The target was a helix-turn-helix domain-containing protein from Blautia, and the sequence used may be just one domain of it. The site comprised two helical stretches and their neighboring loops. The binder was a nanobody, numbered here sequentially along its chain rather than by an antibody scheme. All structures and binding effects described were computed, not measured.

Target sequence: MAKYKAQITEMDIEIIKKMAANDMNVTQTALGLNYHRNTVVYHLEKIERITGHNPYSFYGLVELISKFG

Starting nanobody: QVQLVESGGGLVQAGGSLKVSCAASGRTVSDLYVAWFRQAPGKEREFVSGIYRRGRTEYADSVKGRFTISRDNTKNTVSLQMDSLKPEDTAVYYCAAIDVRPRPGGGYVAALYWGQGTQVTVSS

Predicted starting complex, target first:
């Protein structure tokens, strides 16, 4: 938990929660945040690179919510 | 606020079938992401299957074609039908739920809940 705080931003955390709120749909997540789809994808790839958890999968979502929720 | 209670575990012979169920309270089950995980002695907890709020399902590769997740909104339960059971399926099976709600003023609250687990034992 603490080892990710310097690299994972508040924006990244809100993107994880918005993905969960939108059934892991990137397009709906981007629309809800008023971002381009590519911006959301960039943040999801960053999250996976740093944490090792796939934000598109159930297991990844469980791990990410456990850490940042 | 969400409570999860697993049931239906037991002893079954290889090749047999078993159904485990997860009863939710404090929240309508169709508003939750619900998943089954399992943990065998000496191993890390692993994902088995999940069902999204809108009904889309996912399965771990090791159980595809043998296990079926389903949701019963009348009973407020999520169940896992396990067919063609193998000794490798022996584990404590845990129900987990994610509850995501919007906050007033923007953003989201996300919470993860776990049941206490139910033992499934598959004998040769």

One side of the site offered the target's Lys17, Lys18, Ala20 and Ala21, followed by loop residues Asp23 and Met24. The other offered Phe58, Tyr59, Leu61, Val62, Ile65 and Ser66. Each round edited the reference, the best design so far, and was judged against it.

The first round tried R53D, and predicted binding was weaker. The binder's Arg53, in CDR2, had formed a salt bridge with the target's Asp23 and a hydrogen bond to the backbone of Ala21. The variant could not be placed reliably on the target, plausibly because the edit brought two negative charges together.

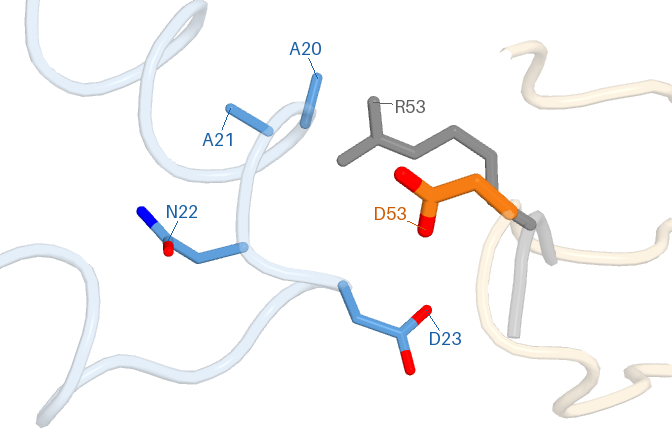
R53D near Ala21 and Asp23, with the old side chain in gray, the new one in orange and target residues in blue. Each close-up shows one of several predicted models, with close polar atoms joined by dashes; the discussion ignores those that don't recur across predictions.

I98S/G107Y, both in CDR3, was predicted to weaken binding. Ile98 had rested against the target's Leu61 and Val62, while Gly107 only grazed Glu14. No dependable complex emerged. Serine may have covered the hydrophobic patch poorly, or tyrosine may have been too bulky.

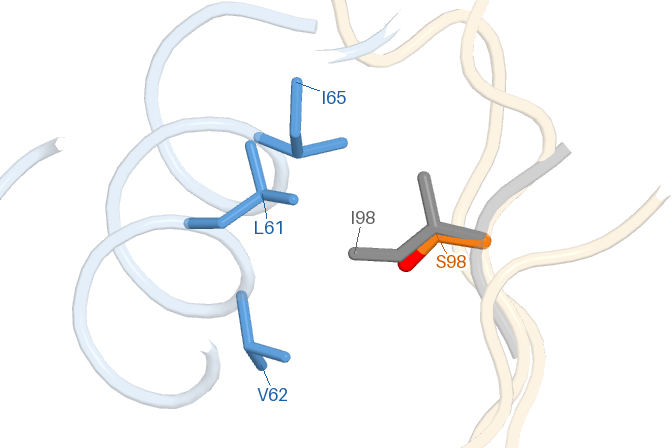
I98S beside Leu61, Val62 and Ile65, with the variant laid onto the earlier design's pose.

With Y33L/V100P, predicted affinity increased greatly. In CDR1, Tyr33 had touched the target's Ala20, Asp23, Phe58 and Leu61 and hydrogen-bonded to the first two. Leu33 kept only nonpolar contact with Ala20 and Phe58, while Pro100 in CDR3 covered Ala20 and Ala21 as valine had. The backbones of the binder's Arg53 and Arg54 gained hydrogen bonds to Asp23, although Ala110 lost touch with Ile65. Removing tyrosine may have let CDR2 settle around Asp23, but neither edit was tested alone. This design became the reference.

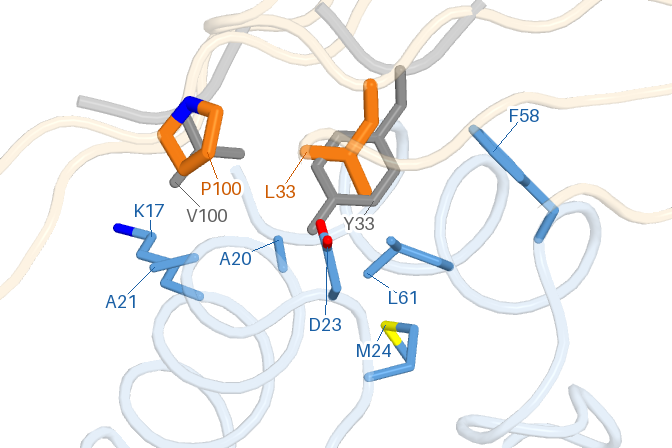
Y33L/V100P near Ala20, Ala21, Asp23 and Phe58.

Y52M was predicted to bind much more weakly. The binder's Tyr52, in CDR2, had spanned the target's Asp23, Met24 and Phe58. Methionine reached the first two but not Phe58, and may have fitted awkwardly between the loop and that ring.

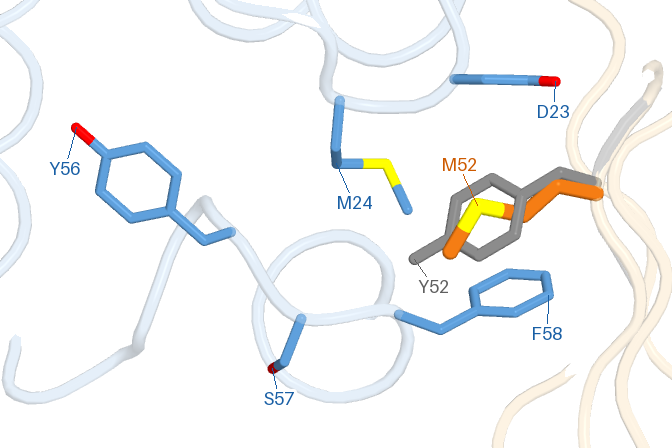
Y52M beside Asp23, Met24 and Phe58.

Predicted binding was also far weaker for R53N/R54K. Asn53 gave up the hydrogen bonds to the target's Ala21 and Asp23. Lys54 retained arginine's salt bridge with Asp23 but not its backbone hydrogen bond, and the binder's Arg56 lost its bond to the Asp23 backbone. Although Tyr52 gained a bond to the Phe58 backbone, the result suggested that charge pairing could not replace the network around Asp23.

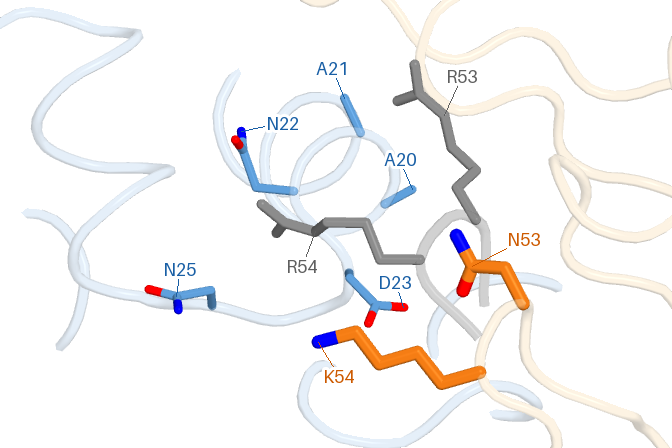
R53N/R54K near Ala21 and Asp23.

In the next round, L33I/A110T lowered predicted affinity. Ile33 met the same target residues as leucine, and Thr110 in CDR3 added Ile65 to alanine's contact with Lys17. The binder's Arg45 gained a salt bridge with Glu63, while its Glu58 lost a hydrogen bond to the backbone of the target's Phe58. These mixed changes did not clearly explain the decline.

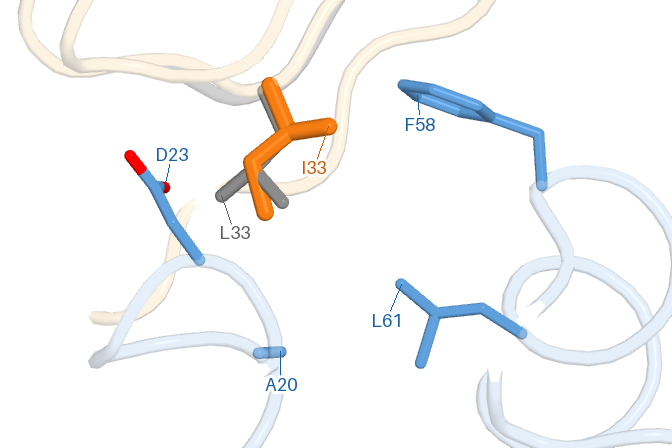
L33I beside Ala20 and Phe58.

P100S left predicted binding about the same. Serine still lay against the target's Ala20 and Ala21 and added a hydrogen bond to the Lys17 backbone. Some packing was gained elsewhere, but the binder's Glu58 again lost its hydrogen bond. Proline's rigidity therefore seemed dispensable, though the reference kept it.

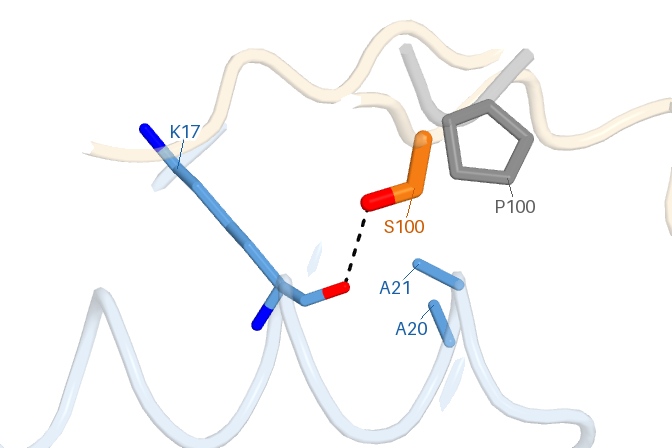
P100S beside Lys17, Ala20 and Ala21.

V34M/I98R was predicted to weaken binding severely. Val34 in CDR1 had been at the fringe of the target's Phe58, whereas Ile98 had covered Leu61, Val62 and Ile65. The modelled placement became uncertain. Burying arginine's charge against these nonpolar residues would be costly, though the larger methionine may also have contributed.

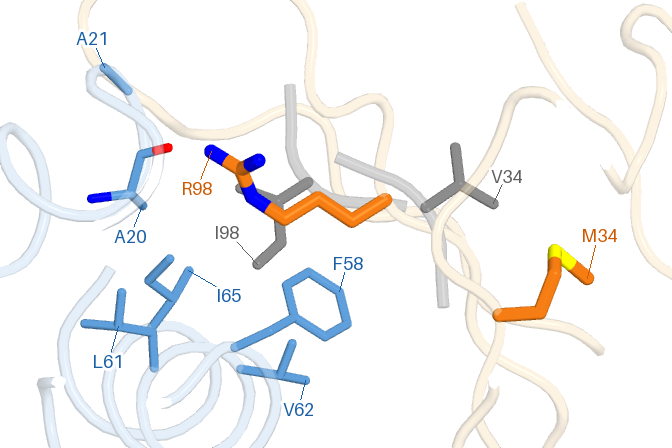
V34M/I98R near Phe58, Leu61, Val62 and Ile65.

Predicted affinity decreased sharply with Y52Q. Glutamine stayed against the target's Met24 and Phe58 but left Asp23. The binder's Arg53, Arg54 and Arg56 all lost their hydrogen bonds to Asp23, although Arg53 gained a salt bridge with it. The new side chain apparently unsettled its neighbors.

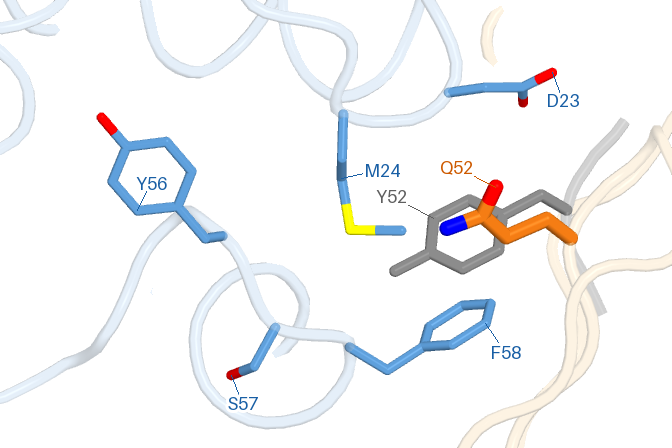
Y52Q beside Asp23, Met24 and Phe58.

A110V was predicted to strengthen binding. The binder's Ala110 had reached only the target's Lys17, whereas valine also reached Ile65. Its extra methyl groups probably filled space between lysine's aliphatic stem and isoleucine. Threonine had made the same contacts, but it carried a polar hydroxyl and came with another edit. Val110 joined Leu33 and Pro100 in the new reference.

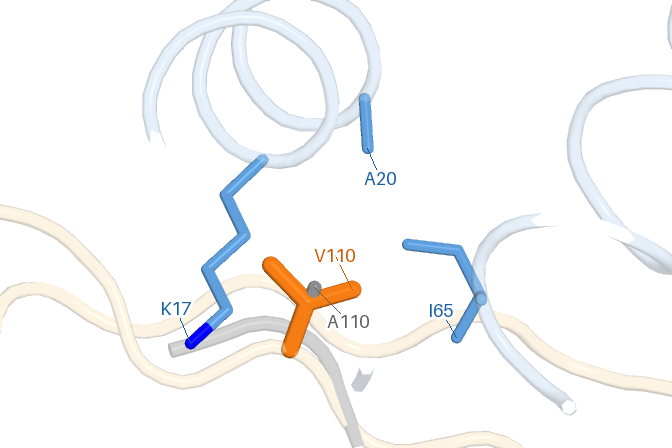
A110V beside Lys17 and Ile65.

For R54Y/P100K, predicted binding was much weaker. Arg54 had bonded to the target's Asp23 through its backbone, and Pro100 had sat against Ala21. The variant found no trustworthy position. A long cation may have suited this alanine surface poorly, with the target's lysines nearby, but tyrosine's share remained unknown.

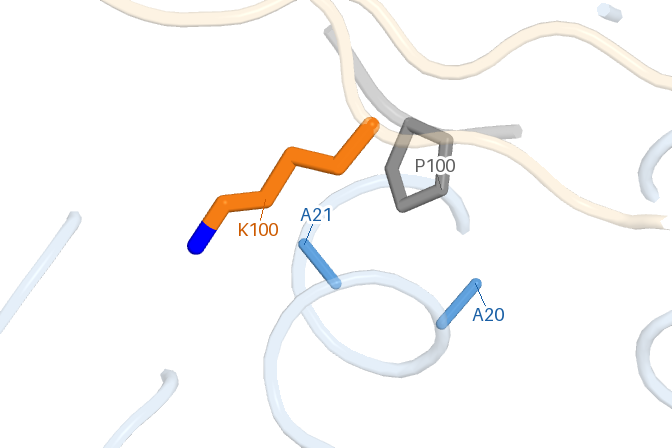
P100K beside Ala20 and Ala21.

R54S decreased predicted affinity. Serine kept the backbone hydrogen bond to the target's Asp23 and added one from its side chain. Elsewhere, the binder's Phe47 lost contact with Tyr59, Ile98 with Val62, and Glu58 its bond to the Phe58 backbone. The local gain may have come with a shift that loosened the rest of the interface.

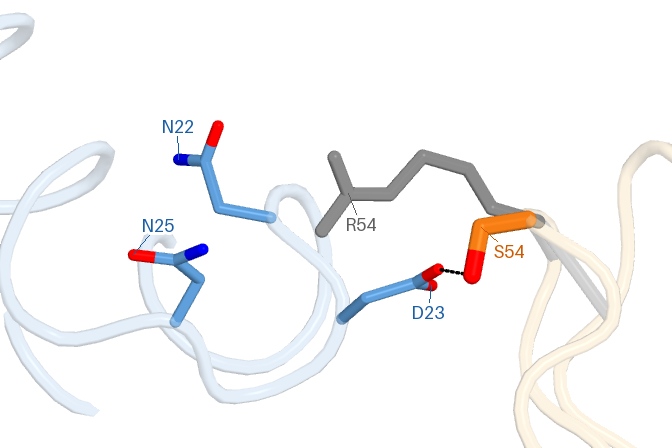
R54S near Asn22, Asp23 and Asn25.

Y52H/R53K was predicted to bind more weakly. Histidine preserved tyrosine's contacts and added a hydrogen bond to the backbone of the target's Asp23, while lysine preserved arginine's bonds to Ala21 and Asp23. Leu33 and Ile98 gained some packing, but the binder's Arg56 and Glu58 lost their bonds to the target backbone. Histidine may simply have displaced Arg56 as a partner for Asp23.

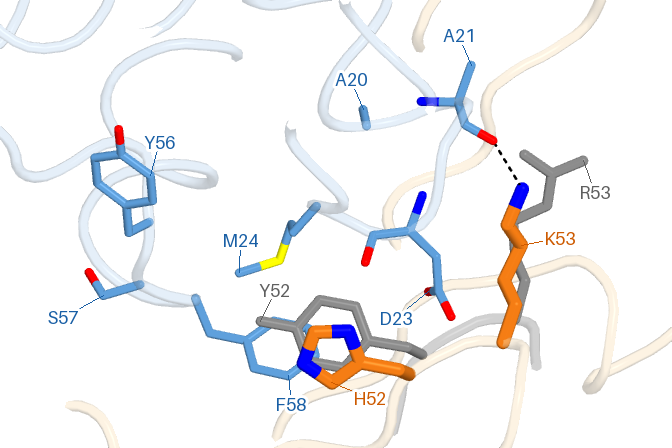
Y52H/R53K near Ala21, Asp23, Met24 and Phe58.

With R56G/L112D, predicted affinity fell steeply. Arg56 in CDR2 had bonded to the backbone of the target's Asp23, and Leu112 in CDR3 had lain against Val62 and Ser66. No reliable arrangement was obtained. Losing that bond, placing a carboxylate beside valine, or both could have been responsible.

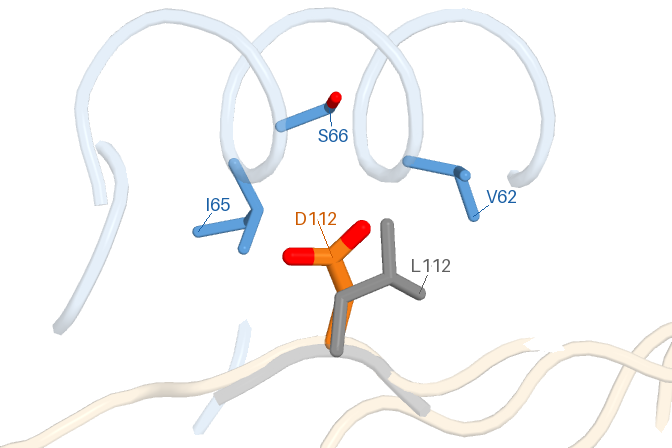
L112D beside Val62, Ile65 and Ser66.

R54G made little difference to predicted binding, and the reference was retained. Glycine kept the backbone hydrogen bond to the target's Asp23, suggesting that the arginine side chain was not essential. Given serine's result, however, small size alone did not guarantee tolerance.

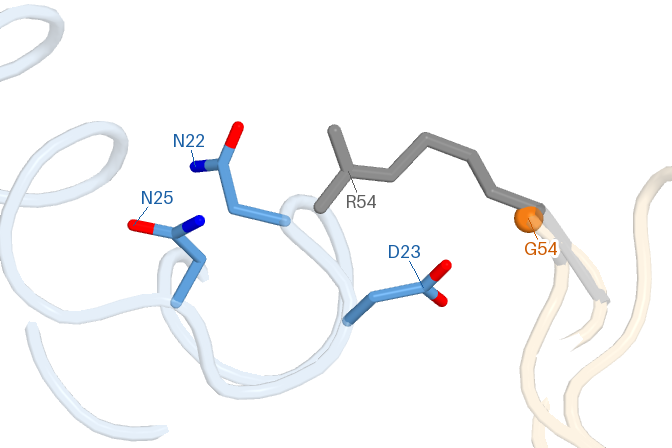
R54G near Asn22, Asp23 and Asn25.

L33Y/R54L was predicted to weaken binding greatly. Leu33 had contacted the target's Phe58 and Arg54 had bonded to Asp23, but the variant's placement was too uncertain to interpret. The restored tyrosine may have crowded CDR2, though leucine beside the charged Asp23 could also have been unfavorable.

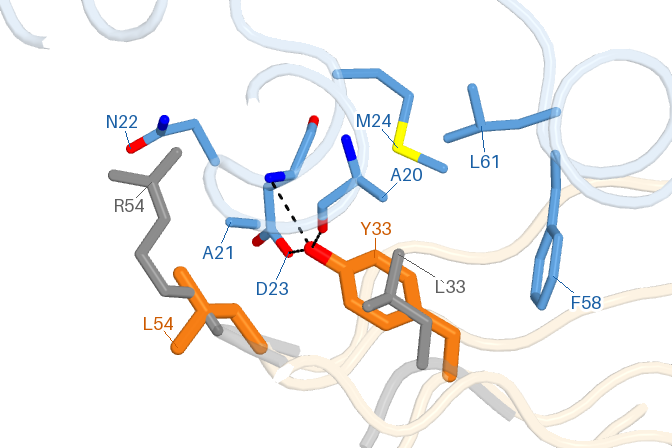
L33Y/R54L near Ala20, Asp23 and Phe58.

After Y52G, predicted affinity was essentially unchanged, so the reference stood. Glycine only brushed the target's Asp23 and Phe58, and the binder's Ala35 lost contact with Phe58. However, Arg56 now lay against Met24 and bonded to the backbone of the target's Tyr56, while Ile98 reached Ile65. An aromatic ring was thus not required. Glycine perhaps left room for a compensating rearrangement that methionine, glutamine and histidine did not allow.

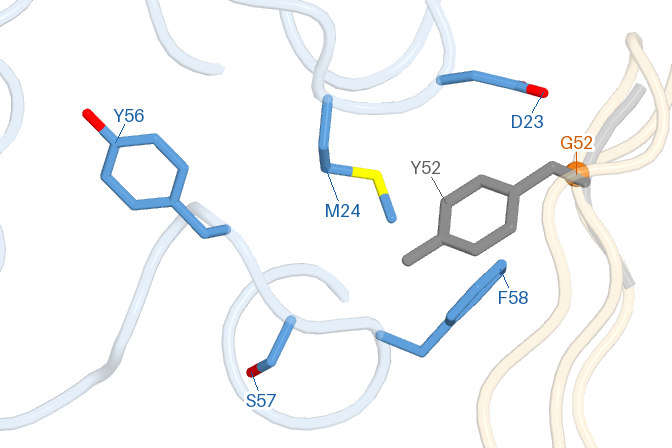
Y52G beside Asp23, Met24, Tyr56 and Phe58.

The best design overall carried Y33L/V100P/A110V. It had a confidently modelled interface and was predicted to bind far more tightly than the starting nanobody.

Final sequence: QVQLVESGGGLVQAGGSLKVSCAASGRTVSDLLVAWFRQAPGKEREFVSGIYRRGRTEYADSVKGRFTISRDNTKNTVSLQMDSLKPEDTAVYYCAAIDPRPRPGGGYVVALYWGQGTQVTVSS

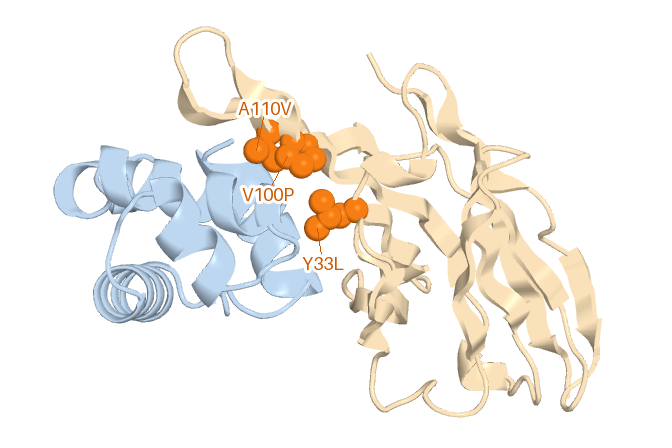
The final complex, with the target in pale blue, the binder in pale orange and side chains that differ from the start as orange spheres.

Against this target, the predictions favored broad nonpolar coverage of Phe58, Tyr59, Leu61, Val62 and Ile65. The binder supplied it through Leu33, Ala35, Ile98, Val110 and Leu112, together with framework residues Phe37, Phe47 and Trp114. Valine at binder position 110 was the clearest single gain, while a compact proline or serine suited position 100, opposite Ala21. At the target's Asp23, the predictions favored hydrogen bonds from the binder's backbone at positions 53 and 54 and from Arg56. Arginine was preferred at 53, arginine or glycine at 54, and tyrosine or glycine at 52.

The predictions argued against an acid at binder position 53 and against methionine or glutamine at 52. Less certainly, since the edits came in pairs, they disfavored tyrosine at 33, polar or charged residues at 98 and 112, and lysine at 100. An added hydrogen bond or salt bridge brought no predicted benefit in the rounds where existing hydrogen bonds around Asp23 or Phe58 were lost along the way.